Biochemist: The target is a molybdate transport repressor ModE-like protein from Ureibacillus chungkukjangi, with this sequence: MEQFDLFDLISERHGTIRRILEEKWNEMSDISISNSEWYIMSKVNNHQPTISMIAKNVQISRQAAHKVIKKLEAKGLVELVPGSNNRDKCIQLTDLGQICIDKYIVLKKDIEKKISENVEIQQLKAILKSDWGI

The starting design is a 72-residue minibinder: GRARRLVERLIEKYPGNNFDAFSLDMVRDLADLFDDDDDDSEESRDALIQDIKNHLPGLSYDIIKAVWDELQ

Here is the predicted structure of the unmutated complex.
């Protein structure tokens, strides 16, 4: 494909950044965390949501949210605490989970800094945030 | 597993839907979690199909269910 359309360019850059993040994370930690697990951990951070709130925010079934939360709990990244209703558990990051989130934020900033050596990153962000009319 | 094969088959059969990378990562992770759980109840399967439908737009529940049944 000699010419890439806009969708292909965005998709390829997103995939590249994601792979770099995953690679760098694996170099600094033995804890394997998938992209969807990172996303859910970001929703838990500073919020203590119920499983139902996670399911709604991430747009997955409560059963799927429960499975992801159980996997994160087994990794020591989150813990379940009783809510005011015993049918719904609240989720919070453990100390290890908080450390992981903090390190991931630093990794993302480092990648942005590297990109900024060759790209006007603030201008790119402004373009991406603009109203594309779609 | 069967759930992961379902997701990959849907991507193959409907390339014109241009599913975005985040949605694909989500449904692939959910499918792998389904396959790991060994819960093959109808309730668990229906939840998986609904999750796929919610994240891969342009596919109906019946289309996804039909492809799931083919993979048996």
């Amino acid at each position: 494909m000699e010419q890439f359309d806009l969708f292909d360019l965005i998709s390829e850059r997103h995939g590249t950044i994601r792979r770099i993040l995953e690679e760098k994370w694996n170099e600094m930690s033995d804890i394997s965390i998938s992209n969807s697990e990172w996303y859910i951990m970001s929703k838990v951070n500073n919020h203590q949501p119920t499983i139902s709130m996670i399911a709604k925010n991430v747009q997955i079934s409560r059963q799927a949210a429960h499975k992801v939360i159980k996997k994160l709990e087994a990794k020591g990244l989150v813990e379940l605490v009783p809510g005011s209703n015993n049918r719904d558990k609240c989720i919070q990051l453990t100390d290890l989970g908080q450390i992981c989130i903090d390190k991931y934020i630093v990794l993302k900033k480092d990648i942005e800094k590297k990109i900024s050596e060759n790209v006007e990153i603030q201008q790119l962000k402004a373009i991406l945030k603009s109203d594309w009319g779609i | 597993g069967r759930a992961r094969r379902l997701v990959e088959r849907l991507i193959e059969k409907y390339p014109g839907n241009n599913f975005d990378a985040f949605s694909l990562d989500m449904v692939r992770d959910l499918a792998d979690l389904f396959d790991d759980d060994d819960d093959d109840s109808e309730e668990s399967r229906d939840a998986l199909i609904q999750d796929i439908k919610n994240h891969l737009p342009g596919l109906s529940y019946d289309i996804i269910k039909a492809v799931w049944d083919e993979l048996q």

Where does it sit?

Structural biologist: On a mostly helical site, using its second and third helices. Binder Phe22 lies against target Tyr39, and binder Leu33 against target Val68 and Lys71. Binder Asp29 hydrogen-bonds to target Ser34 and Ser36, while binder Asp51 and His55 meet the target stretch from Val58 to Ser61. Every structure and outcome here is computed, and none is measured.

Biochemist: If we introduce W68Y+Q72N, should we expect the binder to improve?

Structural biologist: Yes, improvement is expected, and this becomes the current lead. Neither position, in helix 4 and the terminal loop, steadily touches the target before or after. Elsewhere, binder Phe34 gains packing against target Ala64 and Lys67, while binder Asp25 loses packing against target Arg18. Any benefit is presumably indirect.

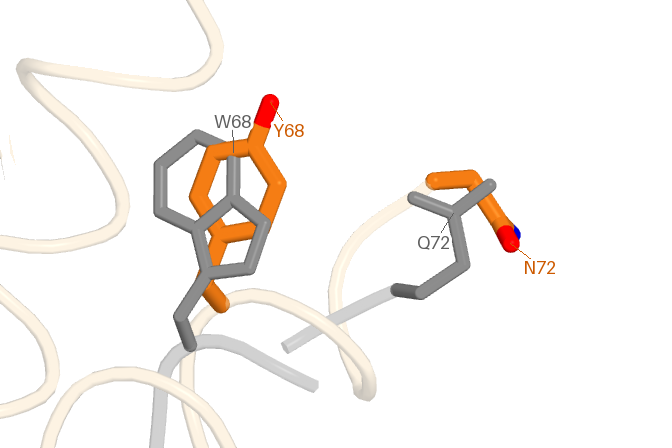
W68Y+Q72N, with old side chains gray and new ones orange; target residues, otherwise blue, are too distant to appear. Each close-up shows one of several predicted models, with close polar atoms joined by dashes; only those that persist from model to model count as bonds in the text.

Biochemist: Is H55W something I'd regret ordering?

Structural biologist: No, it improves predicted binding and is carried forward. In helix 3, binder His55 rests on target Ile60 and hydrogen-bonds to the backbone of target Gln59. Tryptophan preserves both contacts, reaches target Tyr39 and Val58, and also bonds to that valine's backbone. Its larger ring probably covers this hydrophobic patch better while still offering a hydrogen-bond donor.

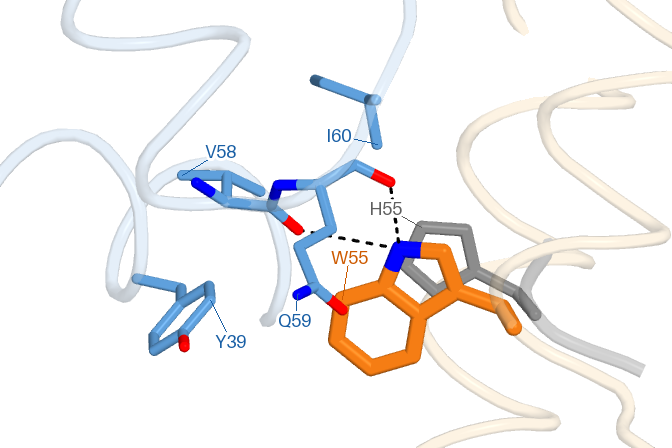
H55W beside target Tyr39, Val58, Gln59 and Ile60.

Biochemist: Does D29P make this a better or a worse binder?

Structural biologist: A far worse one, by prediction. Binder Asp29, in helix 2, hydrogen-bonds to the side chain and backbone of target Ser36. Proline touches target Ser34 and Ser36 but bonds to neither, and it may also distort the helix. A new salt bridge from binder Asp36 to target Lys71 apparently cannot compensate.

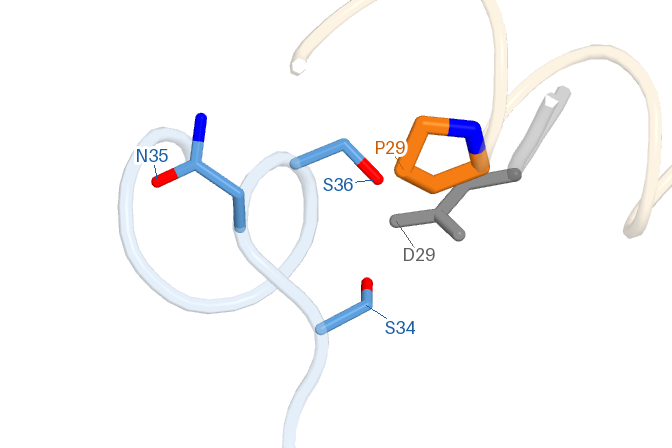
D29P with target Ser34, Asn35 and Ser36.

Biochemist: Is N18E+D51Y+W55I harmful or helpful?

Structural biologist: Very harmful, the prediction suggests. Binder Asn18, in a loop, has no steady contact, but binder Asp51 hydrogen-bonds to target Ser61, and binder Trp55 covers the neighbouring hydrophobic patch. Removing the carboxylate and the large ring plausibly undermines helix 3's hold. The variant cannot be placed reliably, so its contacts are unknown.

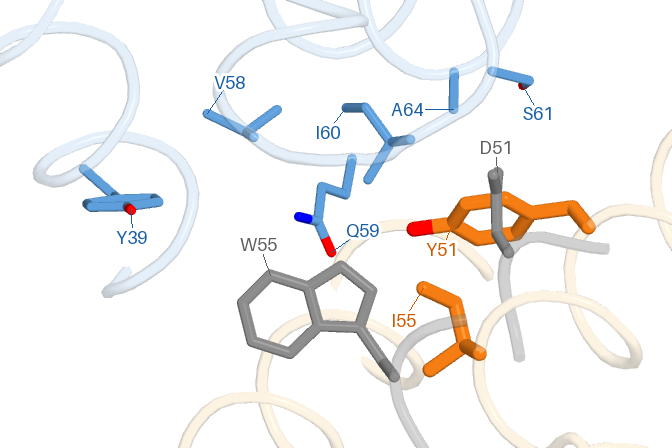
D51Y+W55I near target Tyr39, Val58, Ile60 and Ser61.

Biochemist: How does A21V+D29K affect the favourability of binding?

Structural biologist: It is predicted to fall sharply. In the current lead's helix 2, the Ala21 backbone bonds to target Ser11, and Asp29 to target Ser36. Lysine is long, positive and unable to accept hydrogen bonds as aspartate does. That is a plausible cause, but no dependable binding arrangement emerges, and valine may contribute.

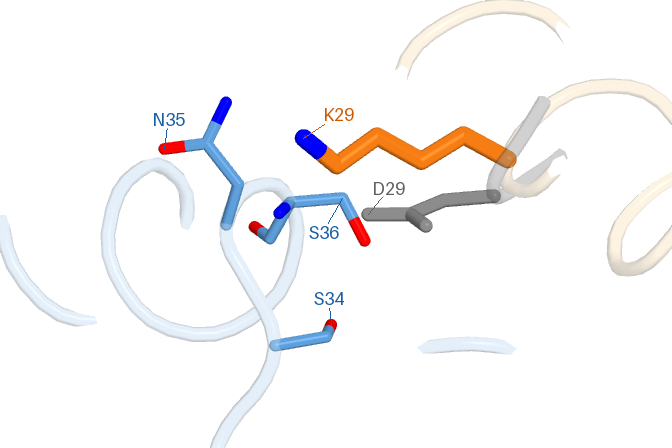
D29K laid onto the earlier design's pose, beside target Ser34, Asn35 and Ser36.

Biochemist: Should we expect an improvement from D20E+A21I+F22Y?

Structural biologist: No, expect a large decline. Binder loop position 20 loses its faint contact with target Ser11. In helix 2, Ile21 meets target Gly15 instead of bonding to target Ser11, and Tyr22 keeps phenylalanine's packing on target His14 and Tyr39 while adding target Arg18. The extra bulk or hydroxyl may fit poorly, but the contacts don't explain so large a drop.

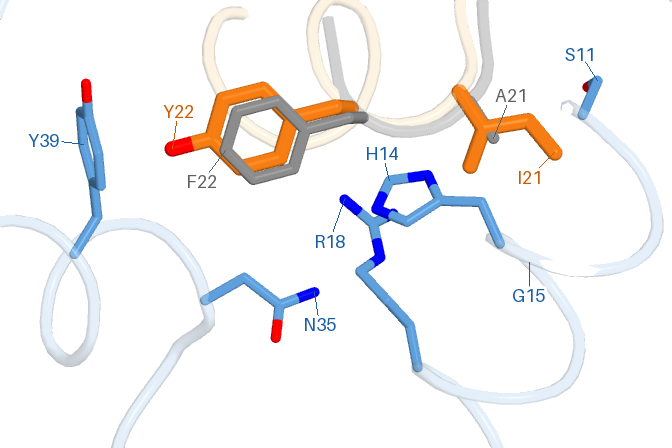
A21I+F22Y among target Ser11, His14, Gly15, Arg18 and Tyr39.

Biochemist: Would I regret ordering D29E+D36E+E42D?

Structural biologist: No, modelled binding improves, making this the current lead. Binder Glu29 retains aspartate's bonds to target Ser36. Further along helix 2, Glu36 forms a salt bridge with target Lys71, where the shorter aspartate has no steady contact. Binder position 42, in helix 3, stays off the interface. The added reach toward lysine may help, though no mutation is isolated.

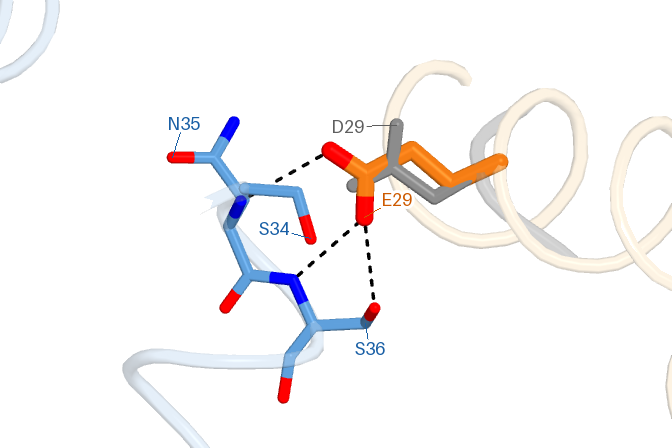
D29E beside target Ser34, Asn35 and Ser36.

Biochemist: Could you assess whether N18Y+E43K+D51E gives a better or a worse binder?

Structural biologist: A much worse binder is predicted, with no trustworthy placement. In the current lead, Asn18 grazes target Phe7, the Glu43 backbone bonds to target Gln63, and Asp51 bonds to target Ser61. Glutamate might overshoot that serine despite keeping the charge, but the new ring or the charge reversal could also matter.

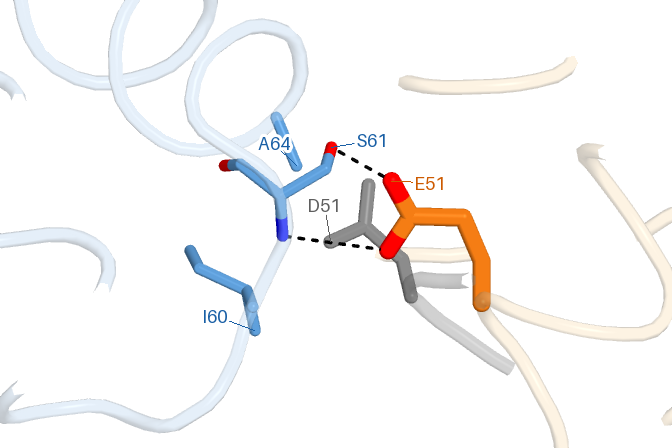
D51E with target Ile60, Ser61 and Ala64.

Biochemist: Does N18D+A21Q+W55K help or harm?

Structural biologist: It harms predicted binding severely. Binder Asn18 and Ala21 only brush the target, whereas binder Trp55 lies against target Tyr39 and Ile60. Lysine replaces that broad ring with a flexible, charged chain, probably a poor match for the patch. The modelled complex is too uncertain to confirm this.

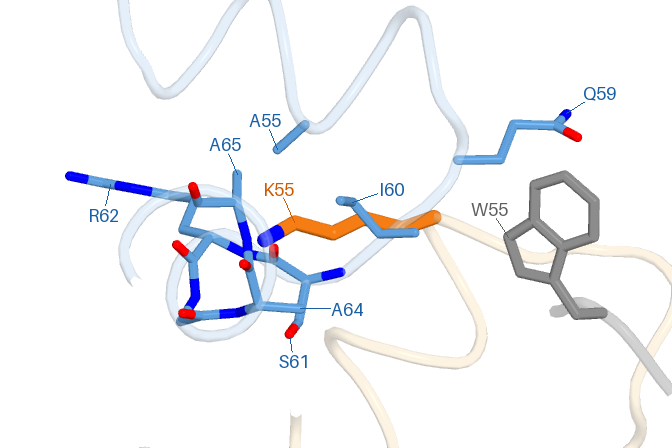
W55K laid onto the earlier design's pose, with target Gln59, Ile60, Ser61 and their neighbours.

Biochemist: What happens to the favourability of binding with A3Y+P15A+E29D?

Structural biologist: It goes up in the prediction, and this becomes the current lead. Binder positions 3 and 15, in helix 1, make no steady target contact either way. The restored binder Asp29 bonds to target Ser34 and Ser36, though no longer to the latter's backbone. Binder Asp25 trades a salt bridge with target Arg18 for a hydrogen bond to target Asn35, and binder Ser44 gains one to target Gln63. Replacing proline may steady helix 1, but the credit cannot be divided.

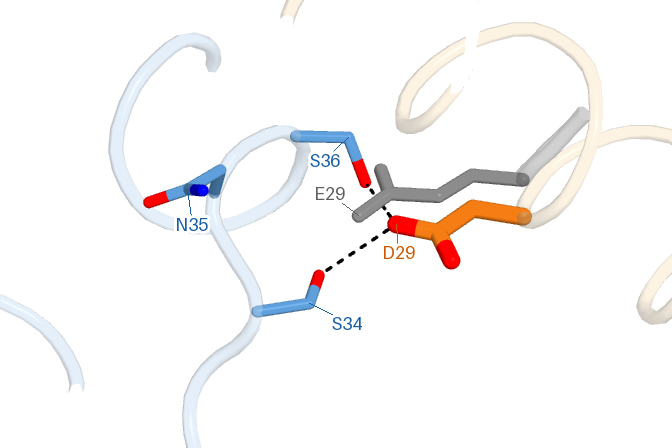
E29D next to target Ser34, Asn35 and Ser36.

Biochemist: If we introduce D25N+L30F+N54D, should the binder improve?

Structural biologist: No, expect a steep decline. Binder position 25 loses its hydrogen bond to target Asn35, and binder position 54, in helix 3, loses its bond to the backbone of target Gln59. In helix 2, Phe30 meets target Ser36 and Ile60, whereas leucine meets target Ala64. Lost bonds, added bulk or both could be responsible.

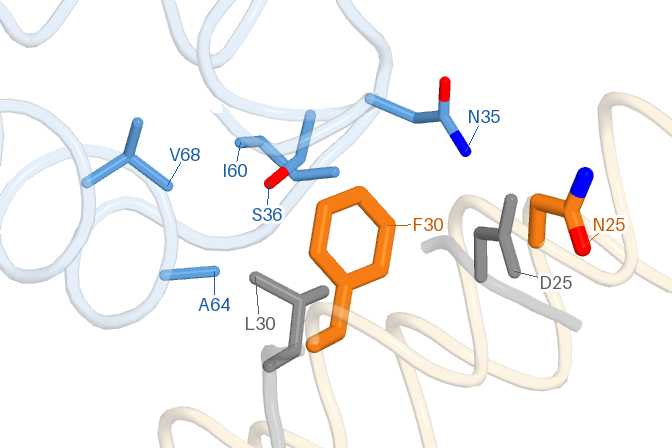
D25N+L30F among target Asn35, Ser36, Ile60 and Ala64.

Biochemist: Is F22Y+E43D+D51N an order I'd regret?

Structural biologist: Probably, as computed binding gets far worse. Binder Tyr22 keeps the ring's contacts with target His14, Arg18 and Tyr39 but loses target Asn35. Binder positions 43, 44 and 47 all lose touch with target Gln63. Binder Asn51 still bonds to target Ser61 but lacks the charge. Any of these changes might contribute.

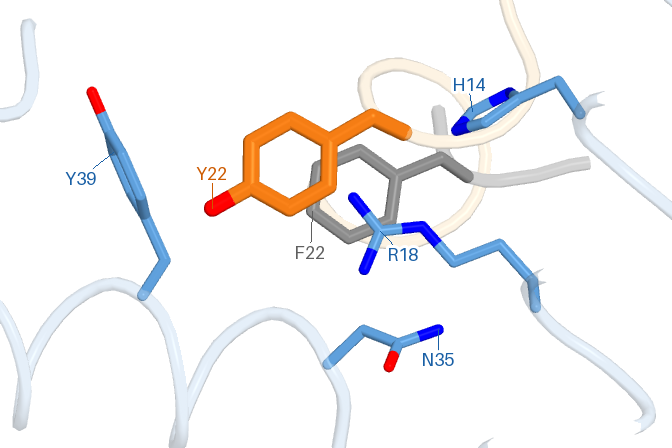
F22Y among target His14, Arg18, Asn35 and Tyr39.

Biochemist: Is the binder better or worse with L33P?

Structural biologist: Much worse, as modelled. Binder Leu33 nestles against target Lys67, Val68 and Lys71, and proline keeps the lysines but misses the valine. Binder Leu30 also comes off target Ala64. Proline lacks the backbone hydrogen that helps hold a helix together, so it probably disturbs helix 2 as well as shrinking the hydrophobic contact.

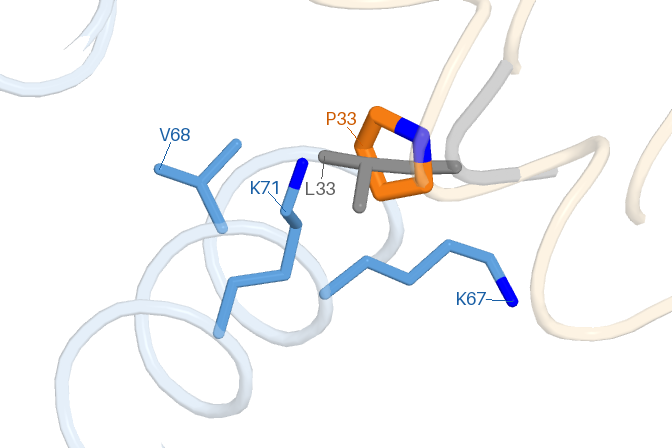
L33P facing target Lys67, Val68 and Lys71.

Biochemist: Is F34M harmful or helpful?

Structural biologist: Strongly harmful, according to the prediction. Binder Phe34, in helix 2, spans target Gln63, Ala64 and Lys67, while methionine reaches only the lysine. Binder Leu30 and Ala47 lose their packing nearby too. Methionine is also hydrophobic, so the ring's breadth and rigidity seem to be what this surface favours.

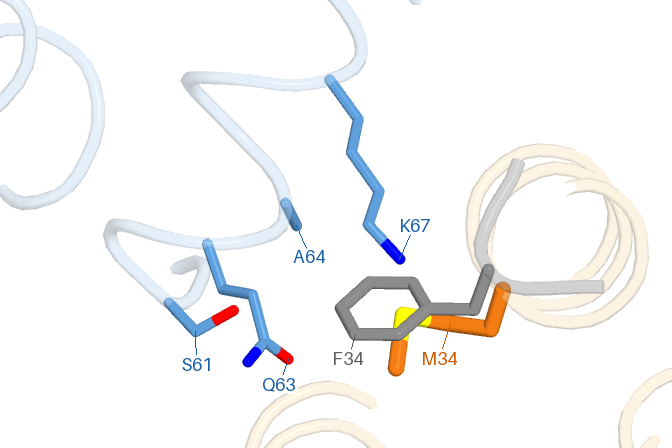
F34M near target Ser61, Gln63, Ala64 and Lys67.

Biochemist: How is the thermodynamic favourability of binding affected by F22Y+D37G+D51E?

Structural biologist: It is expected to drop greatly. Glycine removes the carboxylate that pairs binder Asp37 with target Lys67, and may loosen helix 2. The other mutations alter the ring beside target Tyr39 and lengthen the acid at target Ser61. Without a credible model of the complex, their effects cannot be separated.

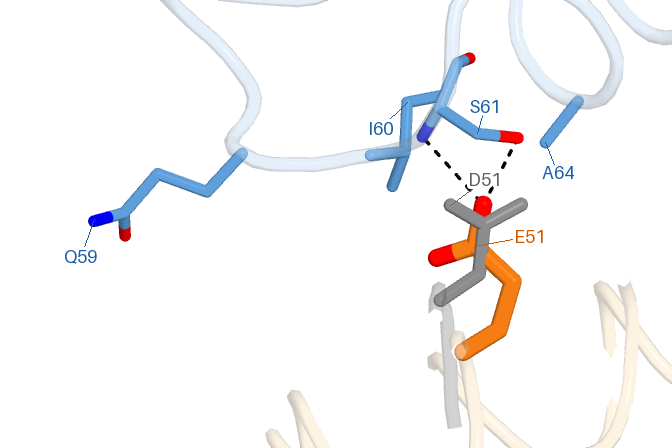
D51E alongside target Gln59, Ile60, Ser61 and Ala64.

Biochemist: Should we expect D51N alone to improve the binder?

Structural biologist: No, expect a large decline. Like aspartate, binder Asn51 touches target Ile60 and bonds to the side chain and backbone of target Ser61, so the local contacts don't explain it. A charged carboxylate may simply accept those bonds more strongly than a neutral amide. Contacts also shift elsewhere, with binder Ser44 losing its bond to target Gln63.

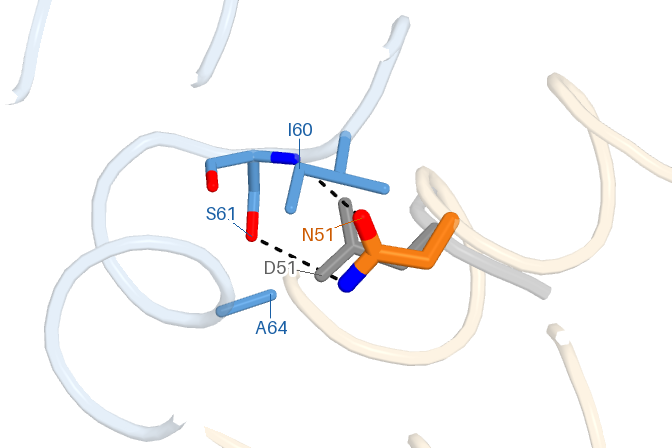
D51N beside target Ile60, Ser61 and Ala64.

Biochemist: Binding-wise, would I regret D20P+F34L+D51E?

Structural biologist: Probably, since predicted binding is far worse, with no reliable docking arrangement. Binder Asp20 only skims target Ser11, though proline could reshape its loop. Leucine removes the ring over target Ala64, and glutamate lengthens the side chain at target Ser61. Every design with binder Glu51 fares badly, but always alongside other mutations.

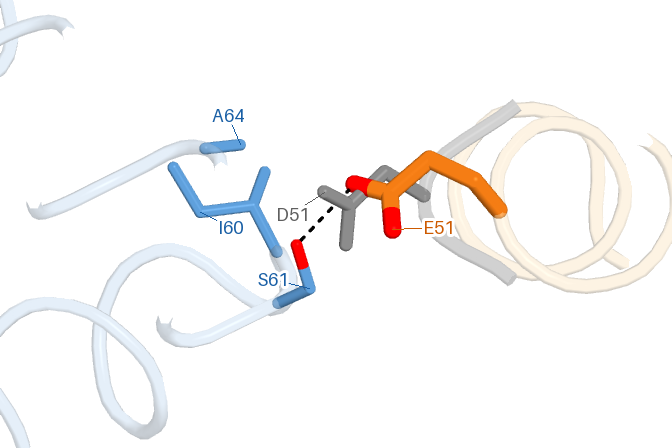
D51E near target Ile60, Ser61 and Ala64.

Biochemist: Which design comes out best overall?

Structural biologist: The one produced by A3Y+P15A+E29D. Relative to the start it carries A3Y+P15A+D36E+E42D+H55W+W68Y+Q72N, with binder position 29 back at aspartate. It is predicted to bind far better than the starting design, and its interface is modelled with confidence.

Its sequence is: GRYRRLVERLIEKYAGNNFDAFSLDMVRDLADLFDEDDDDSDESRDALIQDIKNWLPGLSYDIIKAVYDELN

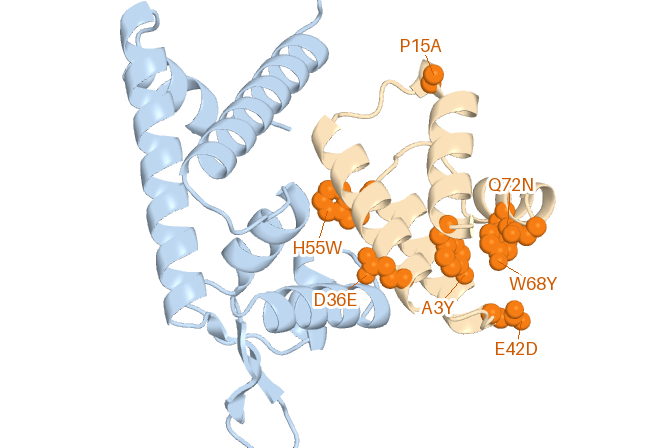
The whole final complex, with the target pale blue, the binder pale orange and side chains that differ from the start as orange spheres.

Biochemist: So what does this target want from a binder?

Structural biologist: The predictions favour broad hydrophobic side chains and well-placed acids on binder helices 2 and 3. Single mutations support binder Trp55 against target Tyr39 and Val58, binder Phe34 across target Gln63, Ala64 and Lys67, and binder Leu33 at target Val68, although leucine is compared only with proline. They also support binder Asp51 at target Ser61 and an acid at binder position 29 facing target Ser36, where both aspartate and glutamate appear in improved designs.

With less certainty, because the mutations come in groups, the predictions favour binder Phe22 against target His14 and Tyr39, binder Glu36 and Asp37 opposite target Lys71 and Lys67, and hydrogen bonds from binder Asp25 and Asn54. They argue against proline in helix 2, neutralising binder Asp51 and giving up the rings at binder positions 34 and 55. Even conservative-looking mutations such as F22Y and D51E appear only in designs predicted to bind far worse.